# Mutating a nanobody against a RelE/ParE family toxin

The target was a type II toxin-antitoxin system RelE/ParE family toxin from Rhodobacterales.

Target sequence: MKLHLKPRARADLLAIRAWGEDTWGPQRSREFLEGLIEAIERLLEFPHLGRARPAFFPGLRSIRYRGYVIFYIPEADRIEVIAVLHERRNQAALDFASRVEES

Starting nanobody (numbered sequentially, not by an antibody scheme): QVQLVESGGGSVQAGGSLRLSCAASGNTNSILEMGWFRQGPGKEREGVASINLITDKTYYTDSVKGRFTISQDNAKNTIYLQMNSLKPEDTAMYFCAGGYFYSKLIGNEKEAAYWGRGTQVTVSS

Structure prediction before any mutation:
Amino acid sequence: MKLHLKPRARADLLAIRAWGEDTWGPQRSREFLEGLIEAIERLLEFPHLGRARPAFFPGLRSIRYRGYVIFYIPEADRIEVIAVLHERRNQAALDFASRVEES
Amino acid sequence: QVQLVESGGGSVQAGGSLRLSCAASGNTNSILEMGWFRQGPGKEREGVASINLITDKTYYTDSVKGRFTISQDNAKNTIYLQMNSLKPEDTAMYFCAGGYFYSKLIGNEKEAAYWGRGTQVTVSS
Repeated sequence: MKLHLKPRARADLLAIRAWGEDTWGPQRSREFLEGLIEAIERLLEFPHLGRARPAFFPGLRSIRYRGYVIFYIPEADRIEVIAVLHERRNQAALDFASRVEES
Repeated sequence: QVQLVESGGGSVQAGGSLRLSCAASGNTNSILEMGWFRQGPGKEREGVASINLITDKTYYTDSVKGRFTISQDNAKNTIYLQMNSLKPEDTAMYFCAGGYFYSKLIGNEKEAAYWGRGTQVTVSS
């Protein structure tokens, strides 16, 4: 099973790194991102660990990591990461269908 | 369909410097770690340095620590290897490799999904 990041999910992670570098400095931002990535990687062993979120998109699930919500869809051969959003962001306003349809 | 293209190899006297580049093109979104391997005359290929493209964390083999620096430019999908204080032992074909997020590339060569053709570095005494 492989980890696949949708383009905007990759952009989400890079934005979180940049924000952390500006806020905490490079070392703490790296440590935070490493923990976030480790949380995502657990989905390779436990694809259904997250909470089902069908109201946002069929098959969508989520897990939390320190103020962020990781949205993903488990597939037969991969975990598709759709978004990584701060928990205070209006998640209902996000266009999950558009993100899922990205190549 | 990912293509990795190395450049910057050449010949240099011991103590000199070279800078290698590796540009990734195609569907690069799945490449989350990139790095350099090398194969010297009569030797097995070995990891040199790698960088996680999301966290910016770097890894180095012991023989190059303090002399080589890996870096990235995310906007250009390119990594660099600055090689200083070169020694004849650094003579090798240098290969760029790219892999999935889950691997620590230079310790897990078989996890590399994409390879460049290599660029020759020759260090004379």

Nothing here was measured in the lab: the structures and all changes in binding were computed predictions.

## Trial 1: T to I at position 28, F to W at position 101

The nanobody's T28, in CDR1, only grazed target R10, and its F101, in CDR3, lightly touched target L3 and E41. With both mutated, predicted binding was weaker, so the starting design remained the parent.

I28 stayed at the fringe, while W101 packed against target L3, I37 and E41 and hydrogen-bonded to E41. These added contacts did not explain the loss.

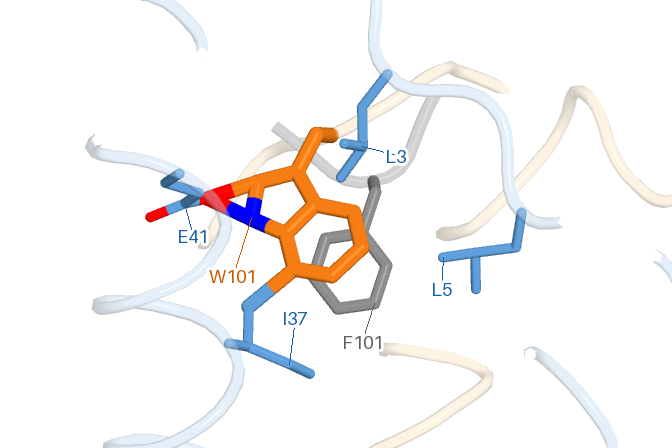
F to W at position 101 near target L3, L5, I37 and E41, with the old side chain gray, the new one orange and target residues blue. The close-ups each come from a single predicted structure, whose polar contacts are dashed; the text follows the consensus of the predictions, so the two can differ.

## Trial 2: N to S at position 29, T to L at position 55, Y to S at position 102, S to R at position 103

Binder N29 hydrogen-bonded to the target's L5 backbone, rested on P7 and bonded to R10 through its own backbone. T55, in CDR2, lay against target L33 and E34, Y102 against target E41, and binder S103 had no stable partner. The calculation favored this variant, and it became the parent.

S29 kept the asparagine's contacts, and neither S102 nor R103 engaged the toxin steadily. L55 spanned target R30, L33, E34 and I37, and the backbones of L55 and D56 both gained hydrogen bonds to R30. Leucine plausibly covered this partly nonpolar helical surface better than threonine, although no mutation was tested separately.

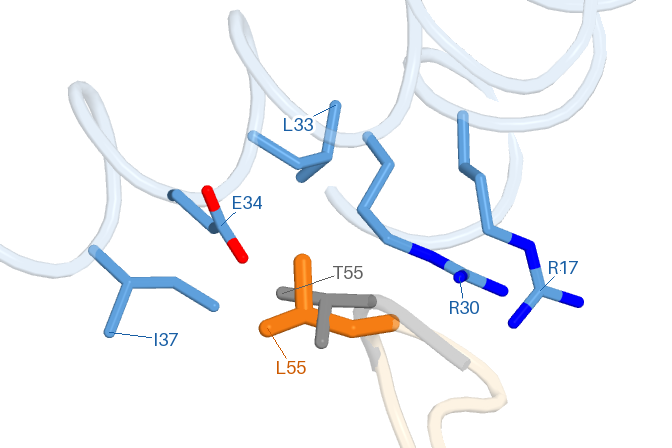
T to L at position 55, with target R17, R30, L33, E34 and I37.

## Trial 3: I to M at position 54

The parent's I54 nestled against target R10, L14 and I37, with its backbone hydrogen-bonded to R17. Methionine was expected to hurt and was not kept.

M54 retained those contacts and added target L13, but binder K57 stopped packing against target R30. A longer, more flexible side chain may have seated CDR2 less well than the compact, branched isoleucine.

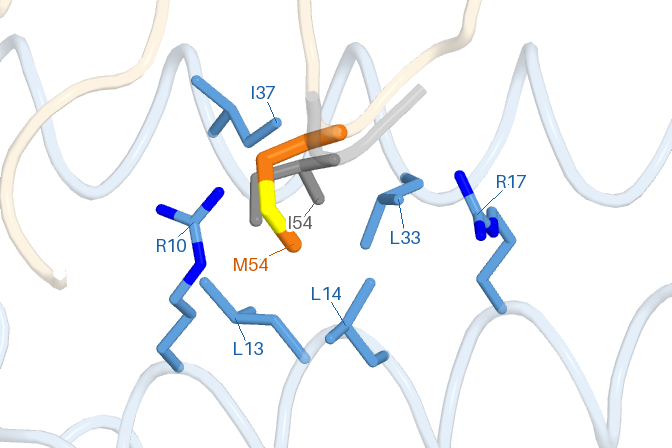
I to M at position 54 among target R10, L13, L14, R17 and I37.

## Trial 4: S to W at position 29, K to D at position 57, Y to E at position 100, F to W at position 101

Binder S29 held target L5, P7 and R10, while K57 lay along target R30 and formed a salt bridge with E34. Y100 brushed target L3, and F101 packed against L3 and L44. This combination was predicted to bind worse, and the parent stood.

W29 spread over target H4, L5, P7 and S103 but lacked the hydrogen bond to L5. D57 paired with target R30, E100 grazed K2, and W101 met I37 and E41. Binder R103 gained salt bridges to target E34 and E41, yet S30, L55 and D56 lost their hydrogen bonds to the toxin. Those losses may have outweighed the new charge pairs.

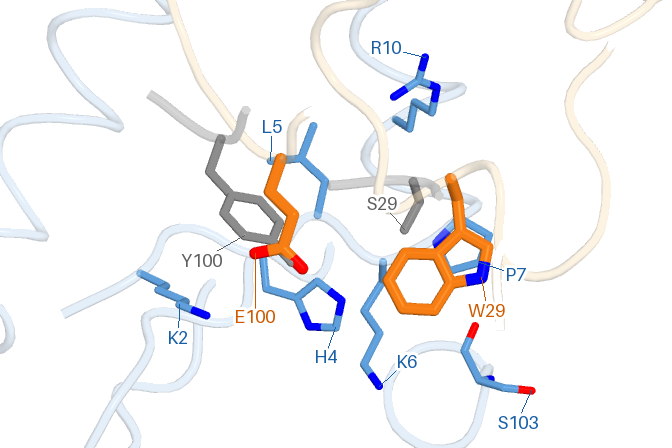
S to W at position 29 and Y to E at position 100, with target K2, H4, L5, P7 and R10.

## Trial 5: I to V at position 54, F to Y at position 101

Both binder residues met nonpolar surface: I54 at target L14, I37 and the neighboring R10, and F101 at target L3 and L44. Predicted binding became much weaker, and the pair was dropped.

V54 kept the backbone bond to target R17 but packed only against L13, and Y101 moved to target I37 and E41. Binder S29, S30 and L55 also lost hydrogen bonds. A shorter anchor, a more polar ring or both probably disturbed how the loops sat.

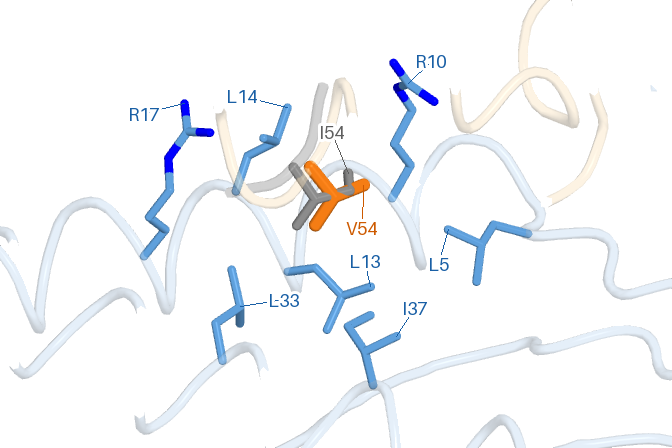
I to V at position 54, with target R10, L13, L14, R17 and I37.

## Trial 6: S to E at position 29, L to D at position 53, D to W at position 56, F to A at position 101

In the parent, S29 engaged target L5, P7 and R10, and L53 skimmed target R10, L14 and R17. The D56 backbone bonded to target R30, and F101 covered target L3 and L44. The calculation strongly disfavored the set, which was discarded.

D53 formed a salt bridge with target R10, and W56 reached target R17, E21 and P26. However, E29 lost the bond to L5, W56 lost the bond to R30, and A101 only grazed target E41. The missing bonds and aromatic packing were likely costs, though their shares could not be separated.

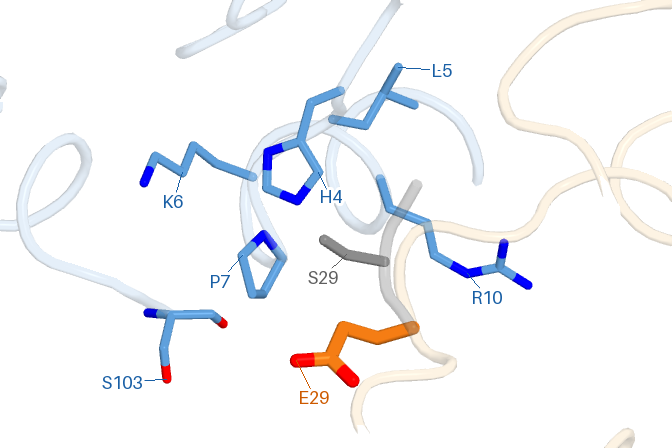
S to E at position 29 beside target H4, L5, P7 and R10.

## Trial 7: S to T at position 30, L to P at position 32, L to G at position 55, D to L at position 56

Binder S30 touched target H4 and hydrogen-bonded to the L5 backbone, while L32 brushed target L3 and L5. L55 covered target R30, L33, E34 and I37, and both it and D56 made backbone bonds to R30. The variant was predicted to bind far worse and went no further.

It could not be placed reliably on the toxin, so there were no new contacts to read. Glycine removed a packing side chain and proline could have distorted CDR1, but either explanation was conjecture.

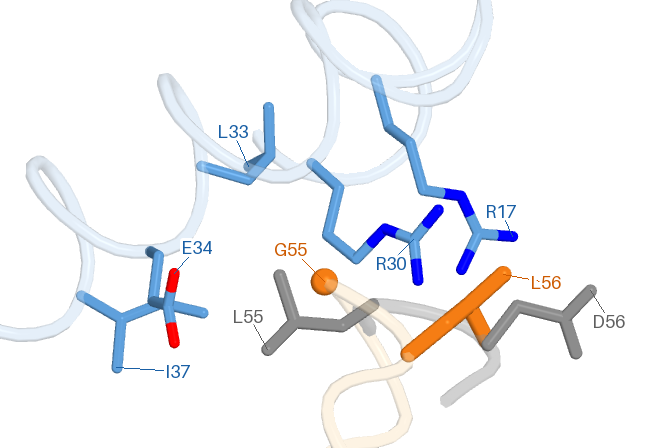
L to G at position 55 and D to L at position 56, with target R17, R30, L33, E34 and I37.

## Trial 8: I to R at position 31

Binder I31 hydrogen-bonded to target R10 through its backbone. Arginine here was expected to hurt badly, leaving the parent in place.

The backbone bond survived, but R31 put a positive charge close to R10. Binder S29 and S30 both lost their bonds to the target's L5 backbone, and I54 came off R10. Charge repulsion probably unsettled CDR1, despite new contacts from binder N27 and Y100.

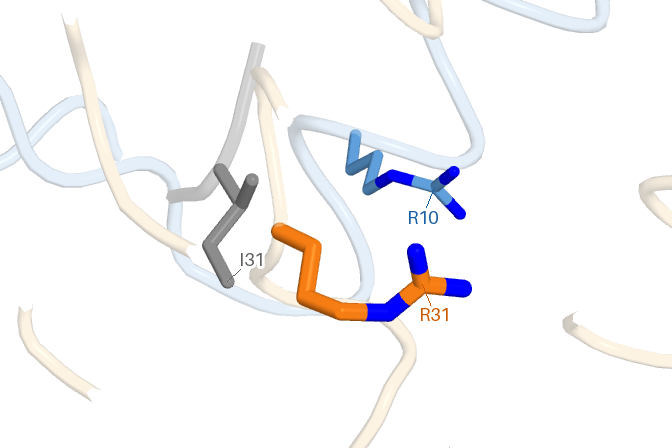
I to R at position 31 next to target R10.

## Trial 9: N to T at position 27

Binder N27 made only glancing contact with the target's last residue, S103. Predicted binding was essentially unchanged, and the parent kept its asparagine.

T27 touched the same residue just as lightly, suggesting that this edge position contributed little with either small polar side chain.

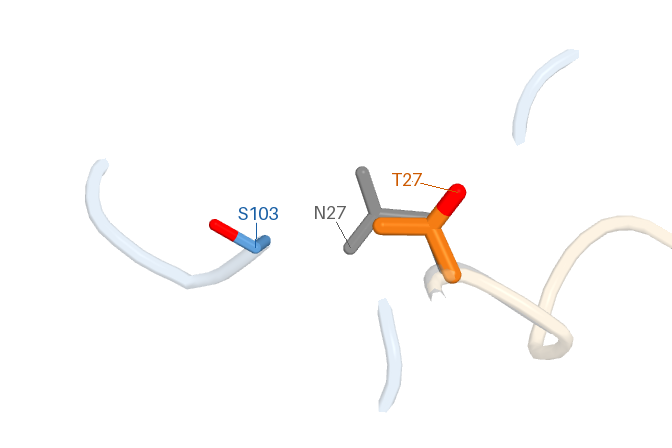
N to T at position 27 next to target S103.

## Trial 10: S to Y at position 29, I to D at position 54, L to I at position 55, K to N at position 57

Binder S29 contacted target L5, P7 and R10, and I54 sat against target R10, L14 and I37. L55 lay on the target helix between R30 and I37, where K57 also paired with E34. Predicted binding was far weaker, and none of the mutations was retained.

No dependable binding geometry emerged. Putting aspartate into the largely nonpolar site of I54 was a plausible cause, but the serine hydroxyl and the lysine charge disappeared at the same time.

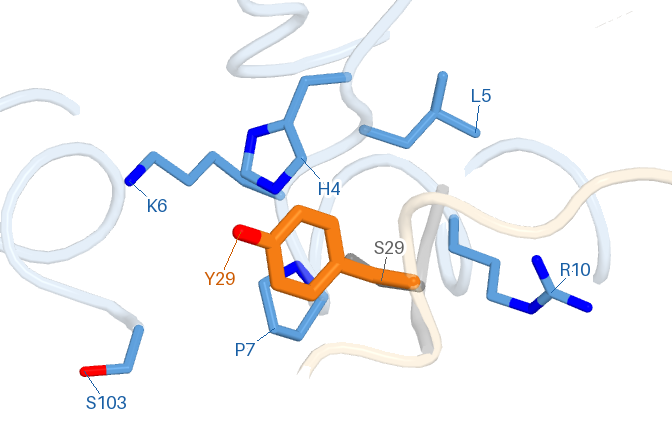
S to Y at position 29, overlaid on the parent's pose, with target H4, L5, P7 and R10.

## Trial 11: N to H at position 52

Binder N52, in CDR2, had no lasting contact with the toxin. The histidine variant was predicted to bind better and took over as parent.

H52 just reached target I37, and binder S102 gained a hydrogen bond to target E41. With so little direct contact, the benefit may have been indirect, perhaps through the positioning of CDR3.

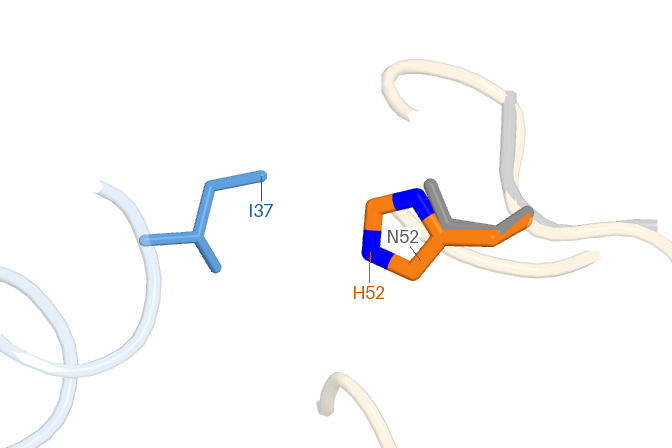
N to H at position 52 near target I37.

## Trial 12: D to L at position 56

The new parent's D56 contacted target R30 through a backbone hydrogen bond. The calculation showed no real preference, so the parent did not change.

L56 preserved that bond, which needed no particular side chain, and leaned on target R17. The extra packing apparently brought no net benefit here.

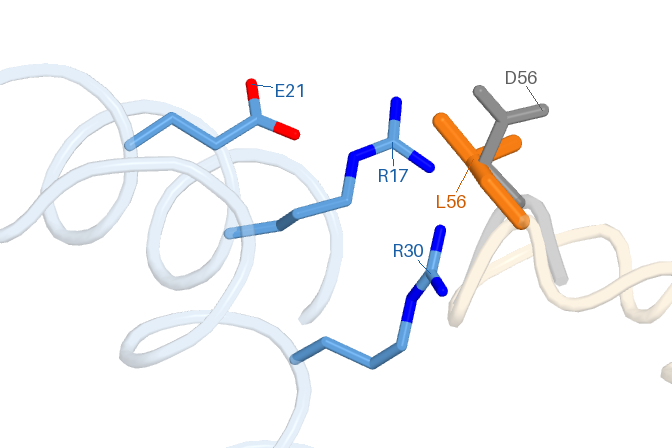
D to L at position 56, with target R17, E21 and R30.

## Trial 13: S to N at position 29, L to T at position 55, Y to D at position 100, S to Y at position 102

Binder S29 met target L5, P7 and R10, and L55 covered target R30, L33, E34 and I37. Y100 now rested on target K2, while S102 hydrogen-bonded to target E41. These mutations, three of them reversions, were disfavored by the calculation and set aside.

D100 formed a salt bridge with K2, but T55 reached only L33 and E34, and Y102 traded hydrogen bonding for packing on E41. Neither N29 nor S30 bonded to the target's L5 backbone. Losses across all three loops probably outweighed the new charge pair.

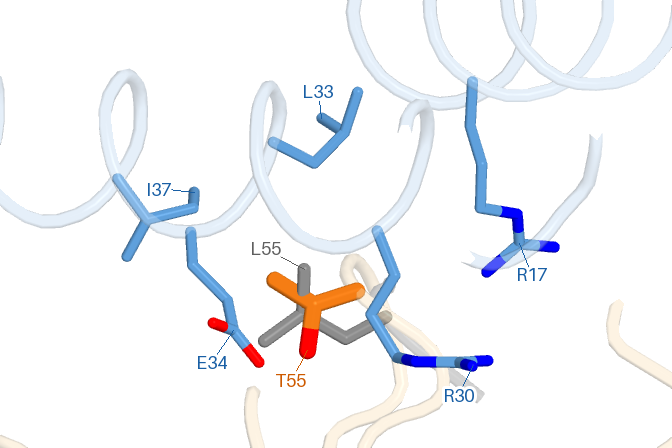
L to T at position 55, with target R30, L33, E34 and I37.

## Trial 14: S to T at position 30, S to A at position 102

Both binder serines made hydrogen bonds, S30 to the target's L5 backbone and S102 to target E41. Together the replacements weakened predicted binding, so both serines stayed.

T30 still touched target H4 but lost its bond, and binder S29 let go of target L5, P7 and R10. A101's neighbor in sequence was the other likely cost: without a hydroxyl, A102 only skimmed E41. Threonine's extra methyl may also have been enough to shift CDR1.

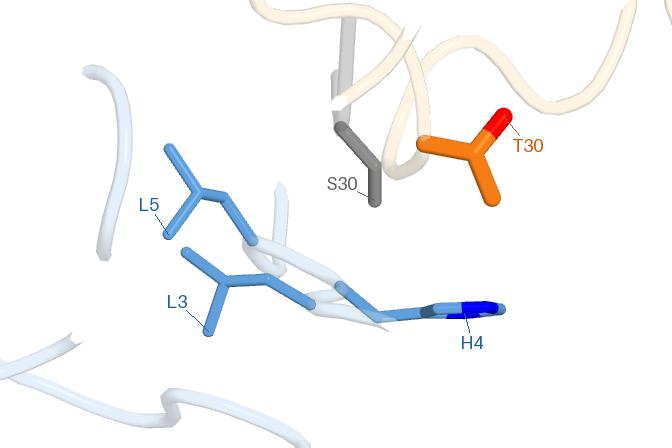
S to T at position 30 beside target L3, H4 and L5.

## Trial 15: K to E at position 57

Binder K57 ran alongside target R30 and formed a salt bridge with E34. Reversing its charge was expected to hurt, and the lysine was retained.

E57 still packed against R30 but now faced a like charge in E34. Because the packing survived, exchanging attraction for repulsion was the likeliest cause.

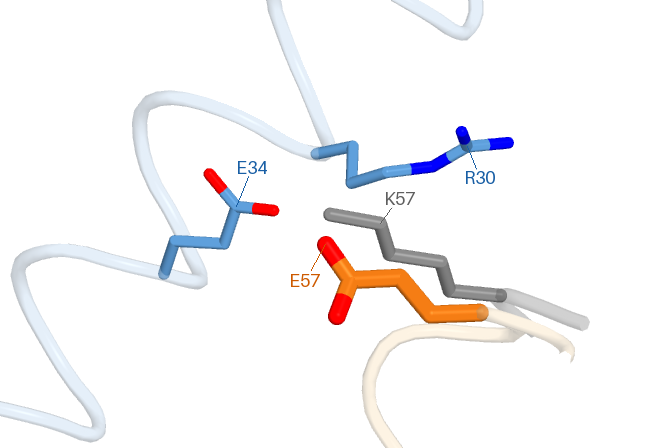
K to E at position 57, with target R30 and E34.

## Trial 16: T to I at position 28, H to F at position 52, L to W at position 53, D to L at position 56

Binder T28 lightly touched target R10, H52 grazed target I37, and L53 skimmed target R10, L14 and R17. D56 made its backbone bond to target R30. This variant was predicted to bind much worse and was not carried forward.

I28 stayed peripheral, F52 had no stable contact, and L56 lay on target R17. W53 packed against R10 and made a backbone bond to R17, while binder I54 lost R10 and I37 and the backbone bonds to R30 disappeared. The new aromatic groups may have crowded CDR2 out of position.

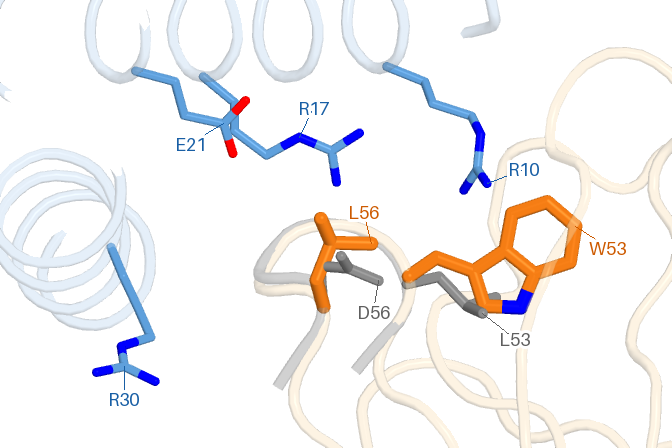
L to W at position 53 and D to L at position 56, with target R10, R17, E21 and R30.

## Trial 17: T to E at position 28, S to L at position 30

Binder T28 sat at the edge of target R10, and S30 touched target H4 while bonding to the L5 backbone. The calculation disfavored the pair, and the parent remained.

E28 made a backbone bond to R10 but no salt bridge. L30 kept H4 and lost the bond to L5, binder S29 left target P7, and I54 shifted from target L14 toward L5 and L13. As in trial 14, losing the S30 hydrogen bond was a likely contributor.

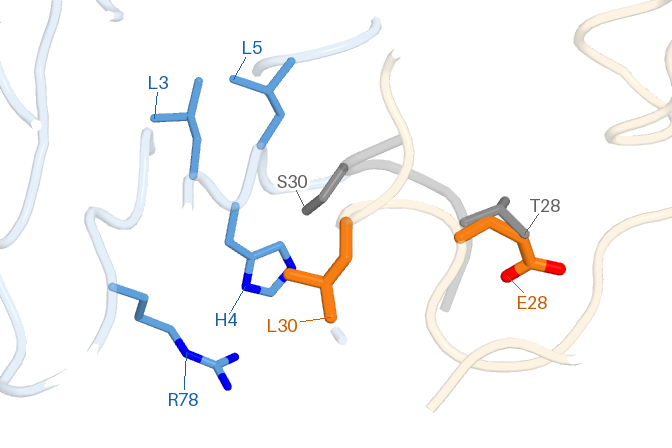
S to L at position 30 and T to E at position 28, with target L3, H4, L5 and R78.

## Trial 18: D to L at position 56, Y to D at position 100

The parent's D56 bonded to target R30 through its backbone, and Y100 leaned on target K2. Predicted binding was stronger, and both mutations were kept.

L56 packed against target R17, while D100 had no steady partner. Binder F101 moved from target L44 onto L3 and L5, I54 exchanged target R10 for L13, and S102 lost its backbone bond to target E41. Since L56 alone had been neutral, the gain seemed to need D100, by itself or together with L56. Removing the tyrosine may have let the neighboring F101 settle better.

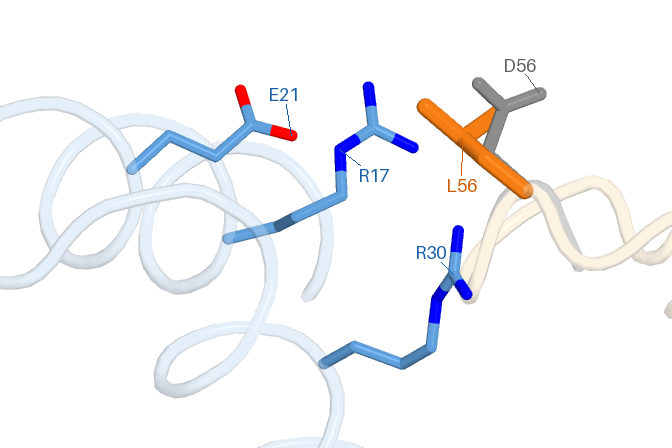
D to L at position 56 near target R17, E21 and R30.

## The resulting design

The trial 18 variant was the best overall, with a confidently modelled interface and far stronger predicted binding than the start. It carried S29, L55, S102 and R103 from trial 2, H52 from trial 11, and L56 and D100 from trial 18.

Final sequence: QVQLVESGGGSVQAGGSLRLSCAASGNTSSILEMGWFRQGPGKEREGVASIHLILLKTYYTDSVKGRFTISQDNAKNTIYLQMNSLKPEDTAMYFCAGGDFSRKLIGNEKEAAYWGRGTQVTVSS

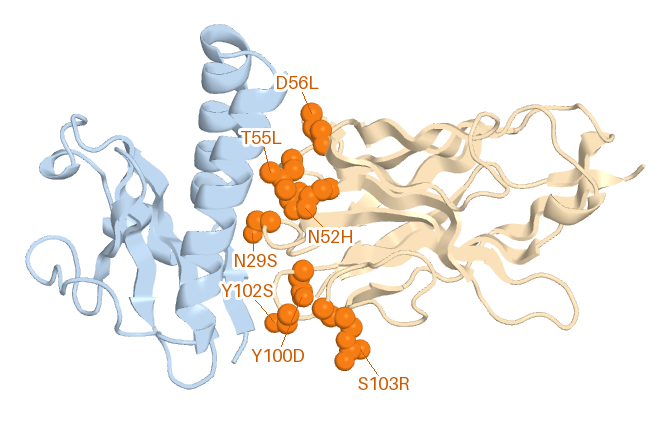
The final complex, with the target pale blue, the nanobody pale orange and side chains that differ from the start as orange spheres.

## What the predictions favored against this toxin

In CDR1, the predictions favored serines at positions 29 and 30, both hydrogen-bonded to the target's L5 backbone, with the backbones of binder residues 29 and 31 holding target R10.

In CDR2, they favored aliphatic side chains against the helices: I54 on target L13, L14 and I37, and L55 on target R30, L33, E34 and I37. Backbone bonds to target R17 and R30 supported that packing, and a positive K57 complemented target E34. Binder H52 was preferred over asparagine despite little direct contact.

In CDR3, the favored design put F101 against target L3, L5, I40 and E41, and paired K104 with E41. Binder D100 was favored alongside L56.

The clearest things to avoid were arginine at binder position 31, glutamate at 57 and methionine at 54, each disfavored alone. Every variant that replaced S30, I54 or F101, or enlarged S29, was also predicted to bind worse, although most carried other mutations too. Extra contacts from large aromatics or new salt bridges did not rescue designs that gave up the existing hydrogen bonds and nonpolar fit.